Side-chain substitutions in a minibinder against the curli assembly protein CsgC

An exposed β-strand poses a particular chemical problem for a binder. Its backbone offers hydrogen bonds that almost any sequence could accept, while its side chains mix charged, polar and greasy groups that call for different partners. The site examined here, on the curli assembly protein CsgC from Pusillimonas, consists of such strands and their adjoining loops, and the binder is an 83-residue minibinder. All structures and binding outcomes described here are computed predictions, and none comes from an assay.

Target sequence: MNIDADIQVWLETAQRTQPQIIVPYVKSSTETTLKYVVEAHRSAAQGNSRLRQGGTIHLTADQATALGTLALTRSAQDTCEVTLTLRSADNTERKFQLPCPGFTPET

Starting binder sequence: DKEKSYRIRLEGDDKFFEIEFSLDKDKGGPLDISLLLELLNRKPAIAVEKFSNKDADKLFDKLVKKLKKLIKDFDYKLYIYRN

This is the structural model for those sequences.
Amino acid sequence: MNIDADIQVWLETAQRTQPQIIVPYVKSSTETTLKYVVEAHRSAAQGNSRLRQGGTIHLTADQATALGTLALTRSAQDTCEVTLTLRSADNTERKFQLPCPGFTPET
Amino acid sequence: DKEKSYRIRLEGDDKFFEIEFSLDKDKGGPLDISLLLELLNRKPAIAVEKFSNKDADKLFDKLVKKLKKLIKDFDYKLYIYRN
């Protein structure tokens, strides 16, 4: 079976007001240990920021696992993207690019 | 000076945290920076700072001092870069 088809990733919003709180999740069909990097990249008119966090996690089969927590402050005109990079023990790497979830602007 | 840029990296045994940001010198106004750290099963520490070119170095120094205090009792290495 192709291991690539057995990994799901997604973002959940824990807080829609700012700072927006976003939690990345991963679920594998098999028990495995991965190295991960979560990156949030924001571009604004006045500047840019990149937040990165990573480490090693052990995944229990079919159990959703949080990869940390992101706090973002941005305006509607900012670009925002989350990239998840997963590396297995055999050095196979998978990247997932996800748009940042919507947030509640303060007007 | 065209642009101010800053980078902070915290490295532990199995985890790292990094923030990199830059401010455009020709476009005023603050840039909000949020950093959330989950250290050793403690509640996340969120630092939200508004950076502008006028005060950026001073505010960055305050952020660095806050991070040093937060990690003082843990085995993290702190790396700081600016230009």

In the starting model, the binder's second strand and flanking loops, from Asp14 to Asp24, pair backbone to backbone with the target between Thr56 and Gln46. The binder's third strand and the loop after it, from Leu31 to Glu38, meet the target's Arg42, Gln46, Gly47, Thr69, Ala71 and Thr73. Each round makes substitutions in the incumbent, the best binder so far, and is judged against it.

In round 1, with Glu18Trp/Asp32His, predicted binding weakens. Glu18, on the second strand, forms a salt bridge with the target's Arg52. Tryptophan keeps the packing and backbone pairing there but has no charge to offer. On the third strand, His32 still rests against the target's Thr73 but lacks the backbone hydrogen bond that Asp32 makes to Arg42. Either loss could contribute, and the starting design remains the incumbent.

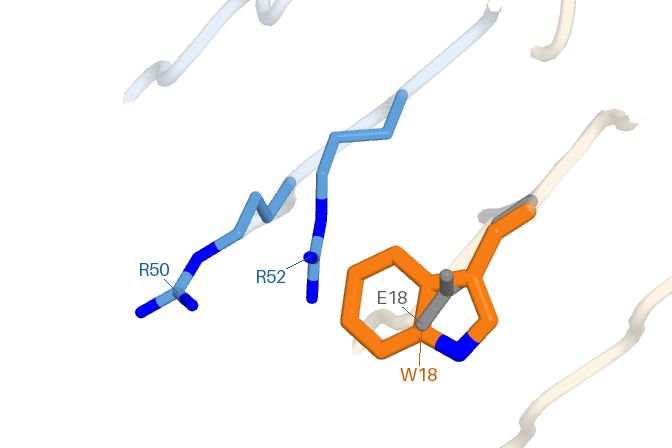
Glu18Trp beside the target's Arg50 and Arg52, with the old side chain in gray, the new one in orange and target residues in blue. In every panel, a dashed line is a polar contact in that particular model; only those that persist from model to model count as bonds in the text.

What Ser34Ala/Leu35Met does to predicted binding in round 2 is strengthen it. Both positions lie on the third strand. Ala34 gives up the serine's hydrogen bond to the target's Thr73 and packs against Leu72 as well as Ala71, while Met35 grazes Ala71, where leucine has no steady contact. The backbone of the binder's Asp32 gains a hydrogen bond to Thr73, although Ile19 loses its contact with the target's Leu51. A less polar face may suit this patch, but neither substitution can be credited alone. Both are carried forward.

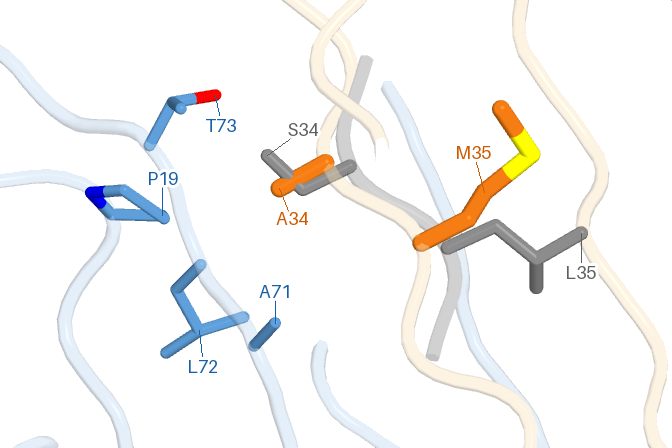
Ser34Ala/Leu35Met with the target's Pro19, Ala71, Leu72 and Thr73.

As a variant of the new incumbent, Asp32Thr in round 3 is predicted to be a stronger binder of the target. The local contacts do not explain the gain: threonine, like aspartate, packs on the target's Thr73 and bonds through its backbone to Arg42 and Thr73. Threonine is β-branched and favors strands, so it may hold this backbone in a better shape. Elsewhere, the binder's Ile19 regains Leu51 and Asp24 settles against Gln46, while Ala34 loses its packing. Thr32 joins Ala34 and Met35 in the incumbent.

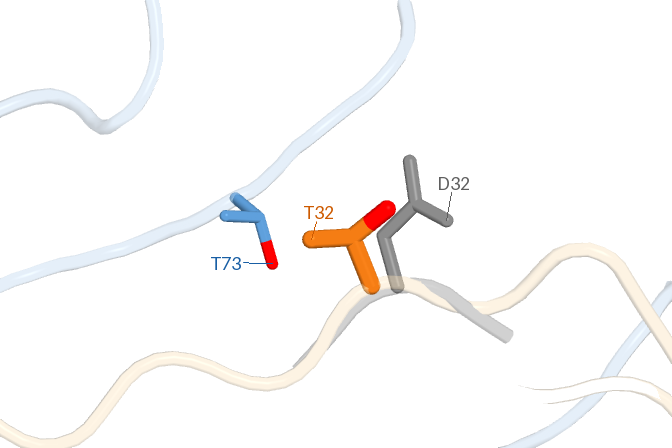
Asp32Thr next to the target's Thr73.

With Ile19Leu/Asp24Pro in round 4, the modelled binder appears to bind the target less tightly. On the second strand, Ile19 packs against the target's Leu51, whereas Leu19 here only brushes Arg50. In the following loop, Pro24 still touches the target's Gln46 but loses the backbone hydrogen bond to it, as might be expected of a residue with no amide hydrogen. This round cannot apportion the cost, and neither substitution is kept.

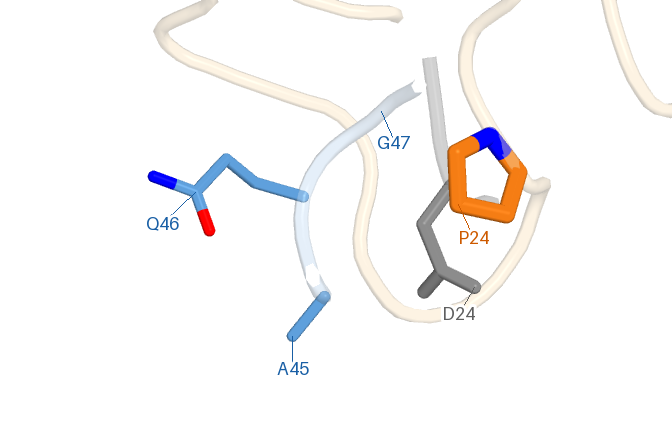
Asp24Pro with the target's Ala45, Gln46 and Gly47.

In round 5, with Phe21Leu/Leu31Met, computed binding weakens. Leu21, on the second strand, covers the target's Ser49 as phenylalanine does. Met31, at the start of the third strand, retains Gln46 and Gly47 on the target and also reaches Asn48. Meanwhile, the binder's Asp24 stops packing on Gln46 and its Leu36 leaves Ala71, although Ala34 picks up Pro19. These indirect shifts may outweigh the longer reach, and the pair is set aside.

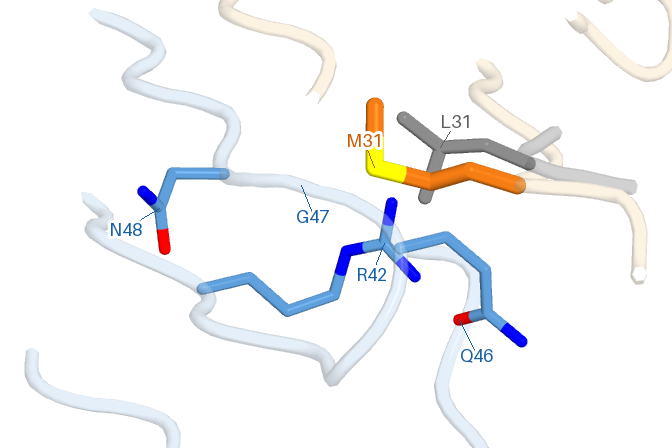
Leu31Met among the target's Arg42, Gln46, Gly47 and Asn48.

What Leu31Phe/Pro44Ile does to modelled binding in round 6 is weaken it. The Phe31 ring spreads beyond the target's Gln46 and Gly47 to Arg42, Ala44, Asn48 and Ser49. The binder's Leu36 again loses Ala71, which Ala34 now touches. Binder position 44, in a loop, makes no steady contact before or after, though removing a proline could loosen the fold. A broader footprint is not enough to make this pair an improvement.

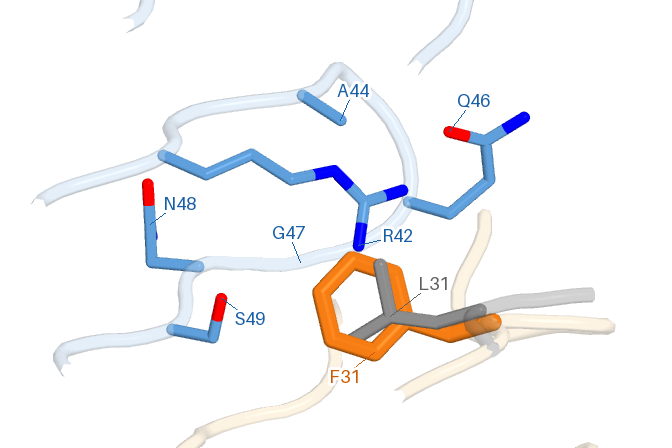
Leu31Phe with the target's Arg42, Ala44 and Gln46 through Ser49.

As a variant of the incumbent, Glu3Tyr/Asp24Pro in round 7 is predicted to be about as effective a binder. Pro24 once more keeps the packing on the target's Gln46 and forfeits the backbone hydrogen bond. Near the binder's N-terminus, Tyr3 skims the target's Asn48, where glutamate has no lasting contact. The tyrosine might offset a cost of the proline, but so light a touch is thin evidence. The incumbent stays.

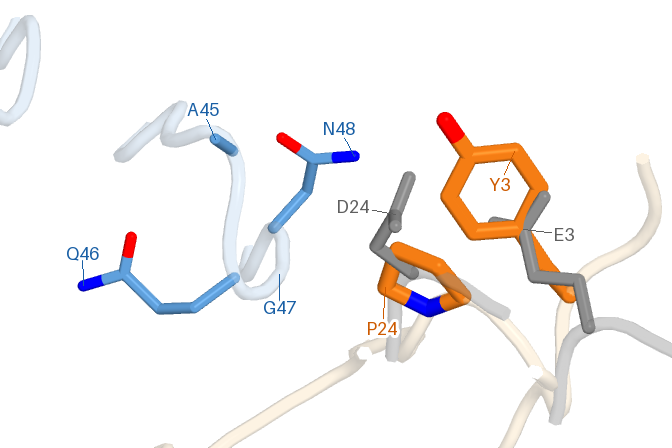
Glu3Tyr/Asp24Pro near the target's Ala45, Gln46, Gly47 and Asn48.

With Lys15Arg/Ile19Ser in round 8, the binder appears in the predictions to bind far less tightly. On the second strand, Arg15 forms hydrogen bonds to the target's Tyr36 and Gln53, in a region that lysine only grazes. Ser19, however, scarcely reaches the target's Leu51. The third strand also loosens, with Leu31 losing Gly47 and Thr32 losing its hold on Thr73. A small polar residue in place of a hydrophobic one plausibly unsettles the sheet, although a contribution from the arginine cannot be excluded.

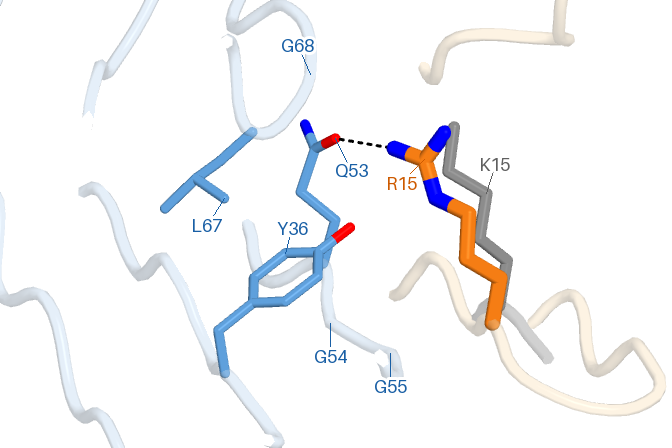
Lys15Arg with the target's Tyr36, Gln53, Gly54, Gly55, Leu67 and Gly68.

In round 9, with Phe21Trp/Leu36Val, predicted binding weakens. Trp21 lies on the target's Ser49 and finds no new partner despite its larger ring. Val36, on the third strand, keeps the leucine's contacts with the target's Thr69 and Ala71, but the binder's nearby Glu38 no longer packs on Thr69. The shorter side chain may fill this patch less well, or the tryptophan may fit poorly, and the round does not distinguish the two.

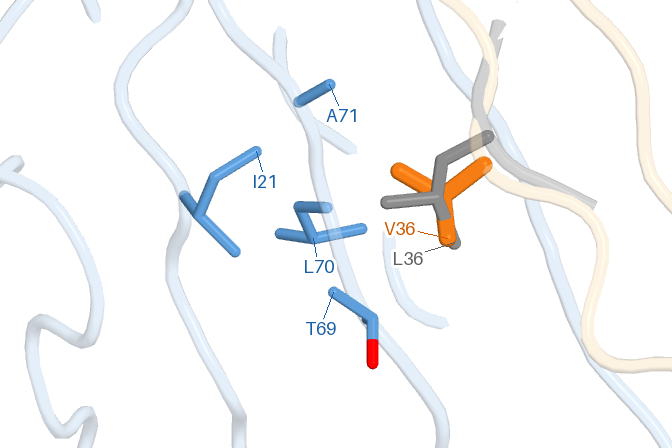
Leu36Val with the target's Ile21, Thr69, Leu70 and Ala71.

What Leu31Lys does to computed binding in round 10 is weaken it greatly. Leucine packs on the target's Gln46 and Gly47, whereas lysine abandons them and makes only glancing contact with Arg42 and Ser75. The binder's Leu36 also loses Ala71. This lone substitution shows that position 31 matters, probably because lysine removes a hydrophobic contact and brings positive charge near an arginine. The methionine and phenylalanine variants, which preserve that contact, are predicted to lose less.

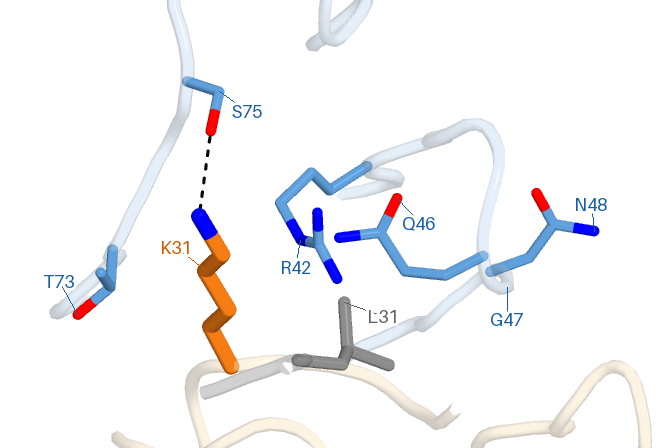
Leu31Lys with the target's Arg42, Gln46, Gly47, Asn48, Thr73 and Ser75.

As a variant of the incumbent, Glu18Leu in round 11 is predicted to be a weaker binder. Leucine retains the backbone pairing and packing with the target's Arg52 but cannot form the salt bridge. The binder's Arg9 no longer sits near the like charge of Arg52, and Leu36 gains the target's Ile21, while Ile19 loses Leu51. The cost could come from the missing charge or from a branched side chain disturbing its neighbor's packing.

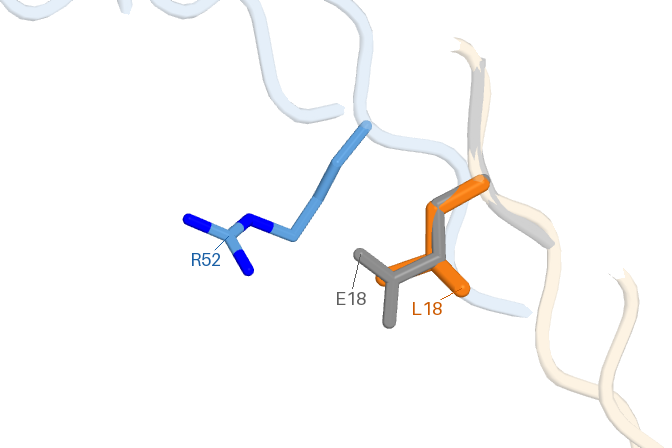
Glu18Leu against the target's Arg52.

With Thr32Trp/Ile46Phe in round 12, the modelled binder appears to bind much less tightly. Trp32 still touches the target's Thr73, but the backbone hydrogen bonds to Arg42 and Thr73 are gone, and the binder's Leu36 leaves Ala71. On the fourth strand, Phe46 loses the isoleucine's faint contact with the target's Pro19. His32 in round 1 also lacks the bond to Arg42, which suggests that rings here push the backbone away, though both rounds include another substitution.

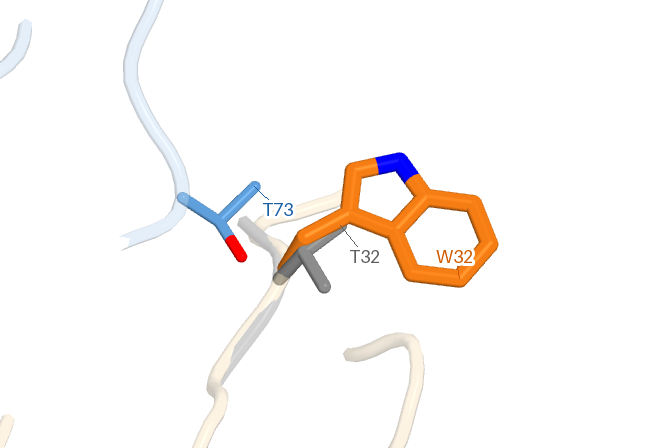
Thr32Trp beside the target's Thr73.

In round 13, with Phe17Gln/Glu38Gln, predicted binding weakens. Gln17 still packs on the target's Gln53, but without an aromatic face, and the binder's Ile19 loses Leu51. In the loop after the third strand, Glu38 packs on the target's Gly68 and Thr69 and bonds to both the backbone and side chain of Thr69. Gln38 keeps only the side-chain bond, perhaps because an amide is a poorer acceptor than a carboxylate. New contacts from Ala34 to the target's Pro19 and Ala71 do not rescue the pair.

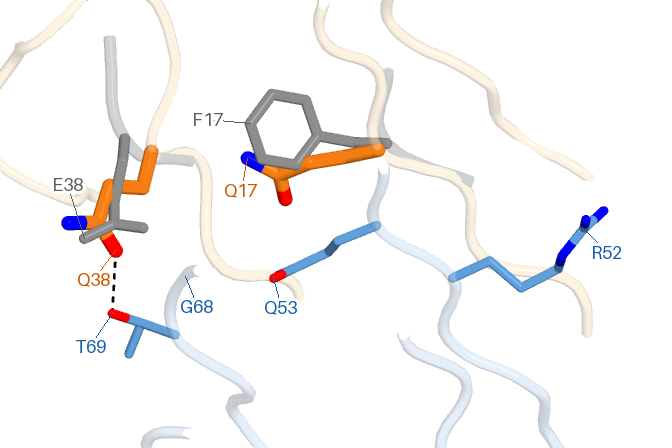
Phe17Gln/Glu38Gln with the target's Arg52, Gln53, Gly68 and Thr69.

What Val48Thr does to predicted binding in round 14 is leave it about as it is. Neither residue at this fourth-strand position makes steady contact with the target. Threonine has nearly the shape of valine and a similar preference for strands, which probably explains the tolerance. The incumbent keeps Val48.

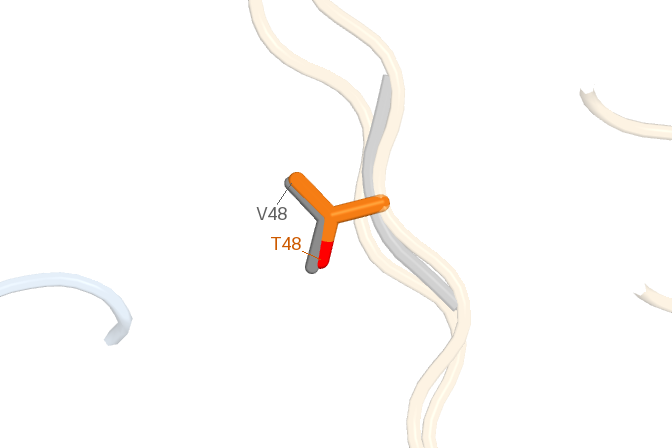
Val48Thr, with no target residue close enough to be drawn.

As a variant of the incumbent, Ile19Leu in round 15 is computed to be a roughly equal binder. Leucine now packs on the target's Leu51, as isoleucine does. The binder also gains contacts from Phe17 to Leu51, Ala34 to Ala71 and Val48 to Pro19, without clear benefit. Position 19 thus seems to accept either aliphatic residue, so leucine alone is unlikely to explain round 4. Ile19 is retained.

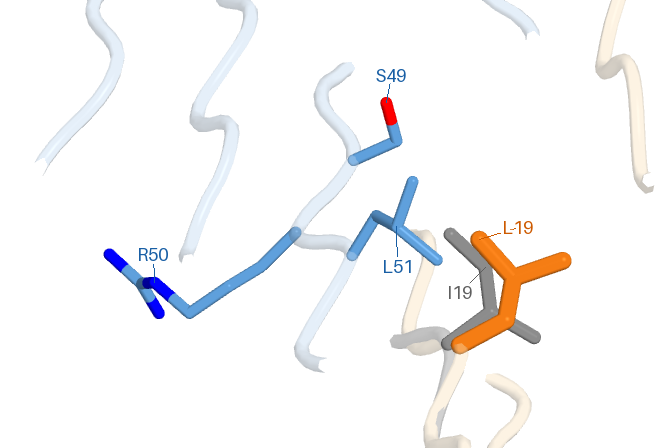
Ile19Leu with the target's Ser49, Arg50 and Leu51.

With Asp24Pro alone in round 16, the modelled binder appears to bind less tightly. Packing on the target's Gln46 survives and the binder's Leu36 gains Ile21, but the backbone hydrogen bond to Gln46 disappears, as in the other Pro24 variants. That bond at the end of the paired strand probably contributes. This reading fits round 4 and would imply some compensation from Tyr3 in round 7.

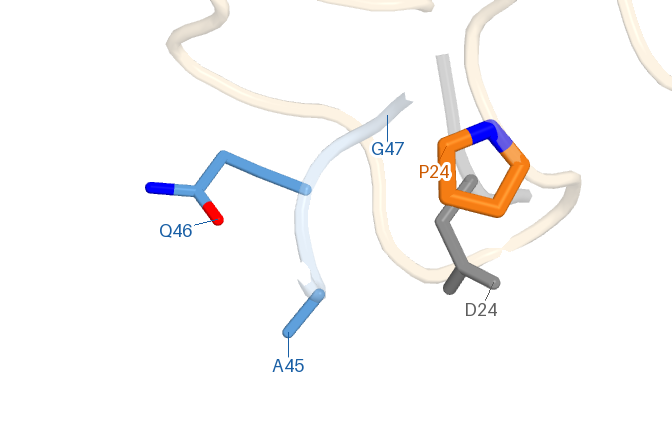
Asp24Pro alone, beside the target's Ala45, Gln46 and Gly47.

In round 17, with Ile46Phe, computed binding weakens. The binder's Phe46 packs against the target's Pro19, which isoleucine only grazes, and Ala34 gains Pro19 and Ala71. These added contacts do not account for the decline. The loss is smaller than in round 12, which suggests that Trp32 adds a cost of its own there.

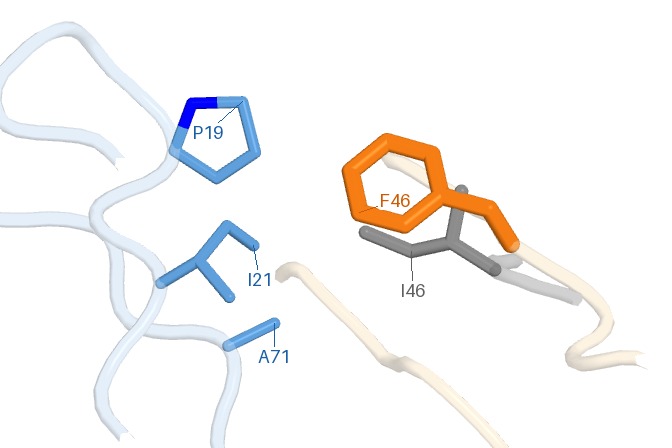
Ile46Phe with the target's Pro19, Ile21 and Ala71.

What Glu18Met does to predicted binding in round 18 is leave it essentially unchanged. Methionine keeps the backbone pairing and packing with the target's Arg52. The salt bridge goes, but so does the close approach of the binder's Arg9 to Arg52. Leucine makes the same trade and fares worse, so the missing charge alone cannot explain round 11. An unbranched, flexible chain may lie better along the arginine, and here Ile19 keeps its contact with Leu51. Glu18 stays in the incumbent.

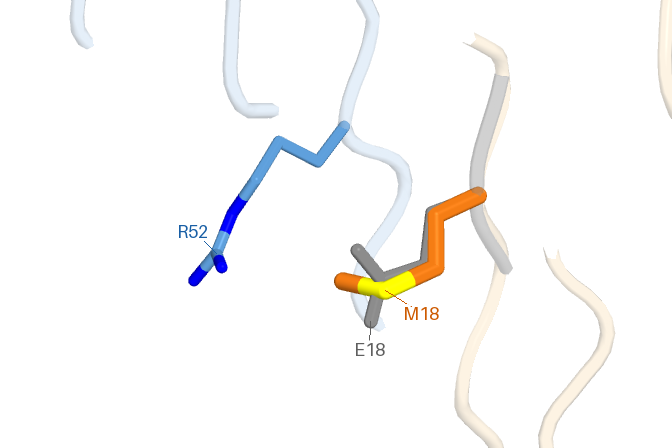
Glu18Met against the target's Arg52.

As a variant of the incumbent, Ile33Val in round 19 is predicted to bind about equally well. Ile33, on the third strand, only skims the target's Arg42, Ser49 and Thr73, and the shorter valine skims Thr73 alone. Such marginal contacts seem to contribute little, and the substitution is not adopted.

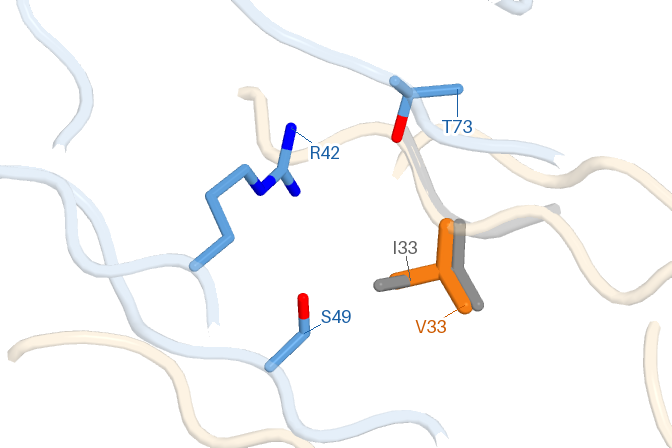
Ile33Val with the target's Arg42, Ser49 and Thr73.

The best design overall is the one from round 3, Asp32Thr/Ser34Ala/Leu35Met. It is predicted to bind more strongly than the starting design, and its interface is modelled with confidence.

Final binder sequence: DKEKSYRIRLEGDDKFFEIEFSLDKDKGGPLTIAMLLELLNRKPAIAVEKFSNKDADKLFDKLVKKLKKLIKDFDYKLYIYRN

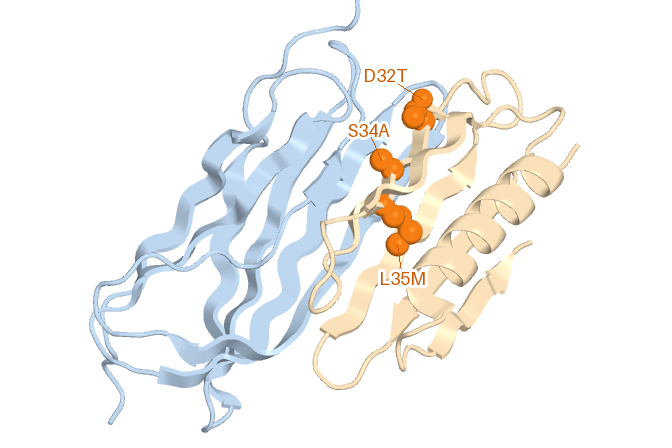
The whole final complex, with the target in pale blue, the binder in pale orange and the side chains that differ from the start as orange spheres.

For this target, the predictions favor uninterrupted backbone pairing, from binder positions 14, 16, 18, 20, 22 and 24 to the target's Thr56, Gly54, Arg52, Arg50, Asn48 and Gln46. Along that strand, they favor glutamate or methionine at position 18, against Arg52, and isoleucine or leucine at position 19, against Leu51. The binder's Phe16 covers the target's Val37 and Arg52 through Gly54 but is never varied. Phe17, Phe21, Leu36 and Glu38 are replaced only in pairs, all predicted to be weaker, so the case for keeping them is indirect.

On the binder's third strand, the predictions favor leucine at position 31, against the target's Gln46 and Gly47, and threonine at position 32, with its backbone bonded to Arg42 and Thr73. Ala34 and Met35 are favored as a pair, while positions 33 and 48 tolerate the conservative changes tried. The predictions argue against lysine at 31, leucine at 18, proline at 24 and phenylalanine at 46 and, from paired substitutions, against serine at 19 and aromatic rings at 32. Throughout, they favor side chains that preserve the backbone hydrogen bonds and hydrophobic packing over those that merely touch more of the target.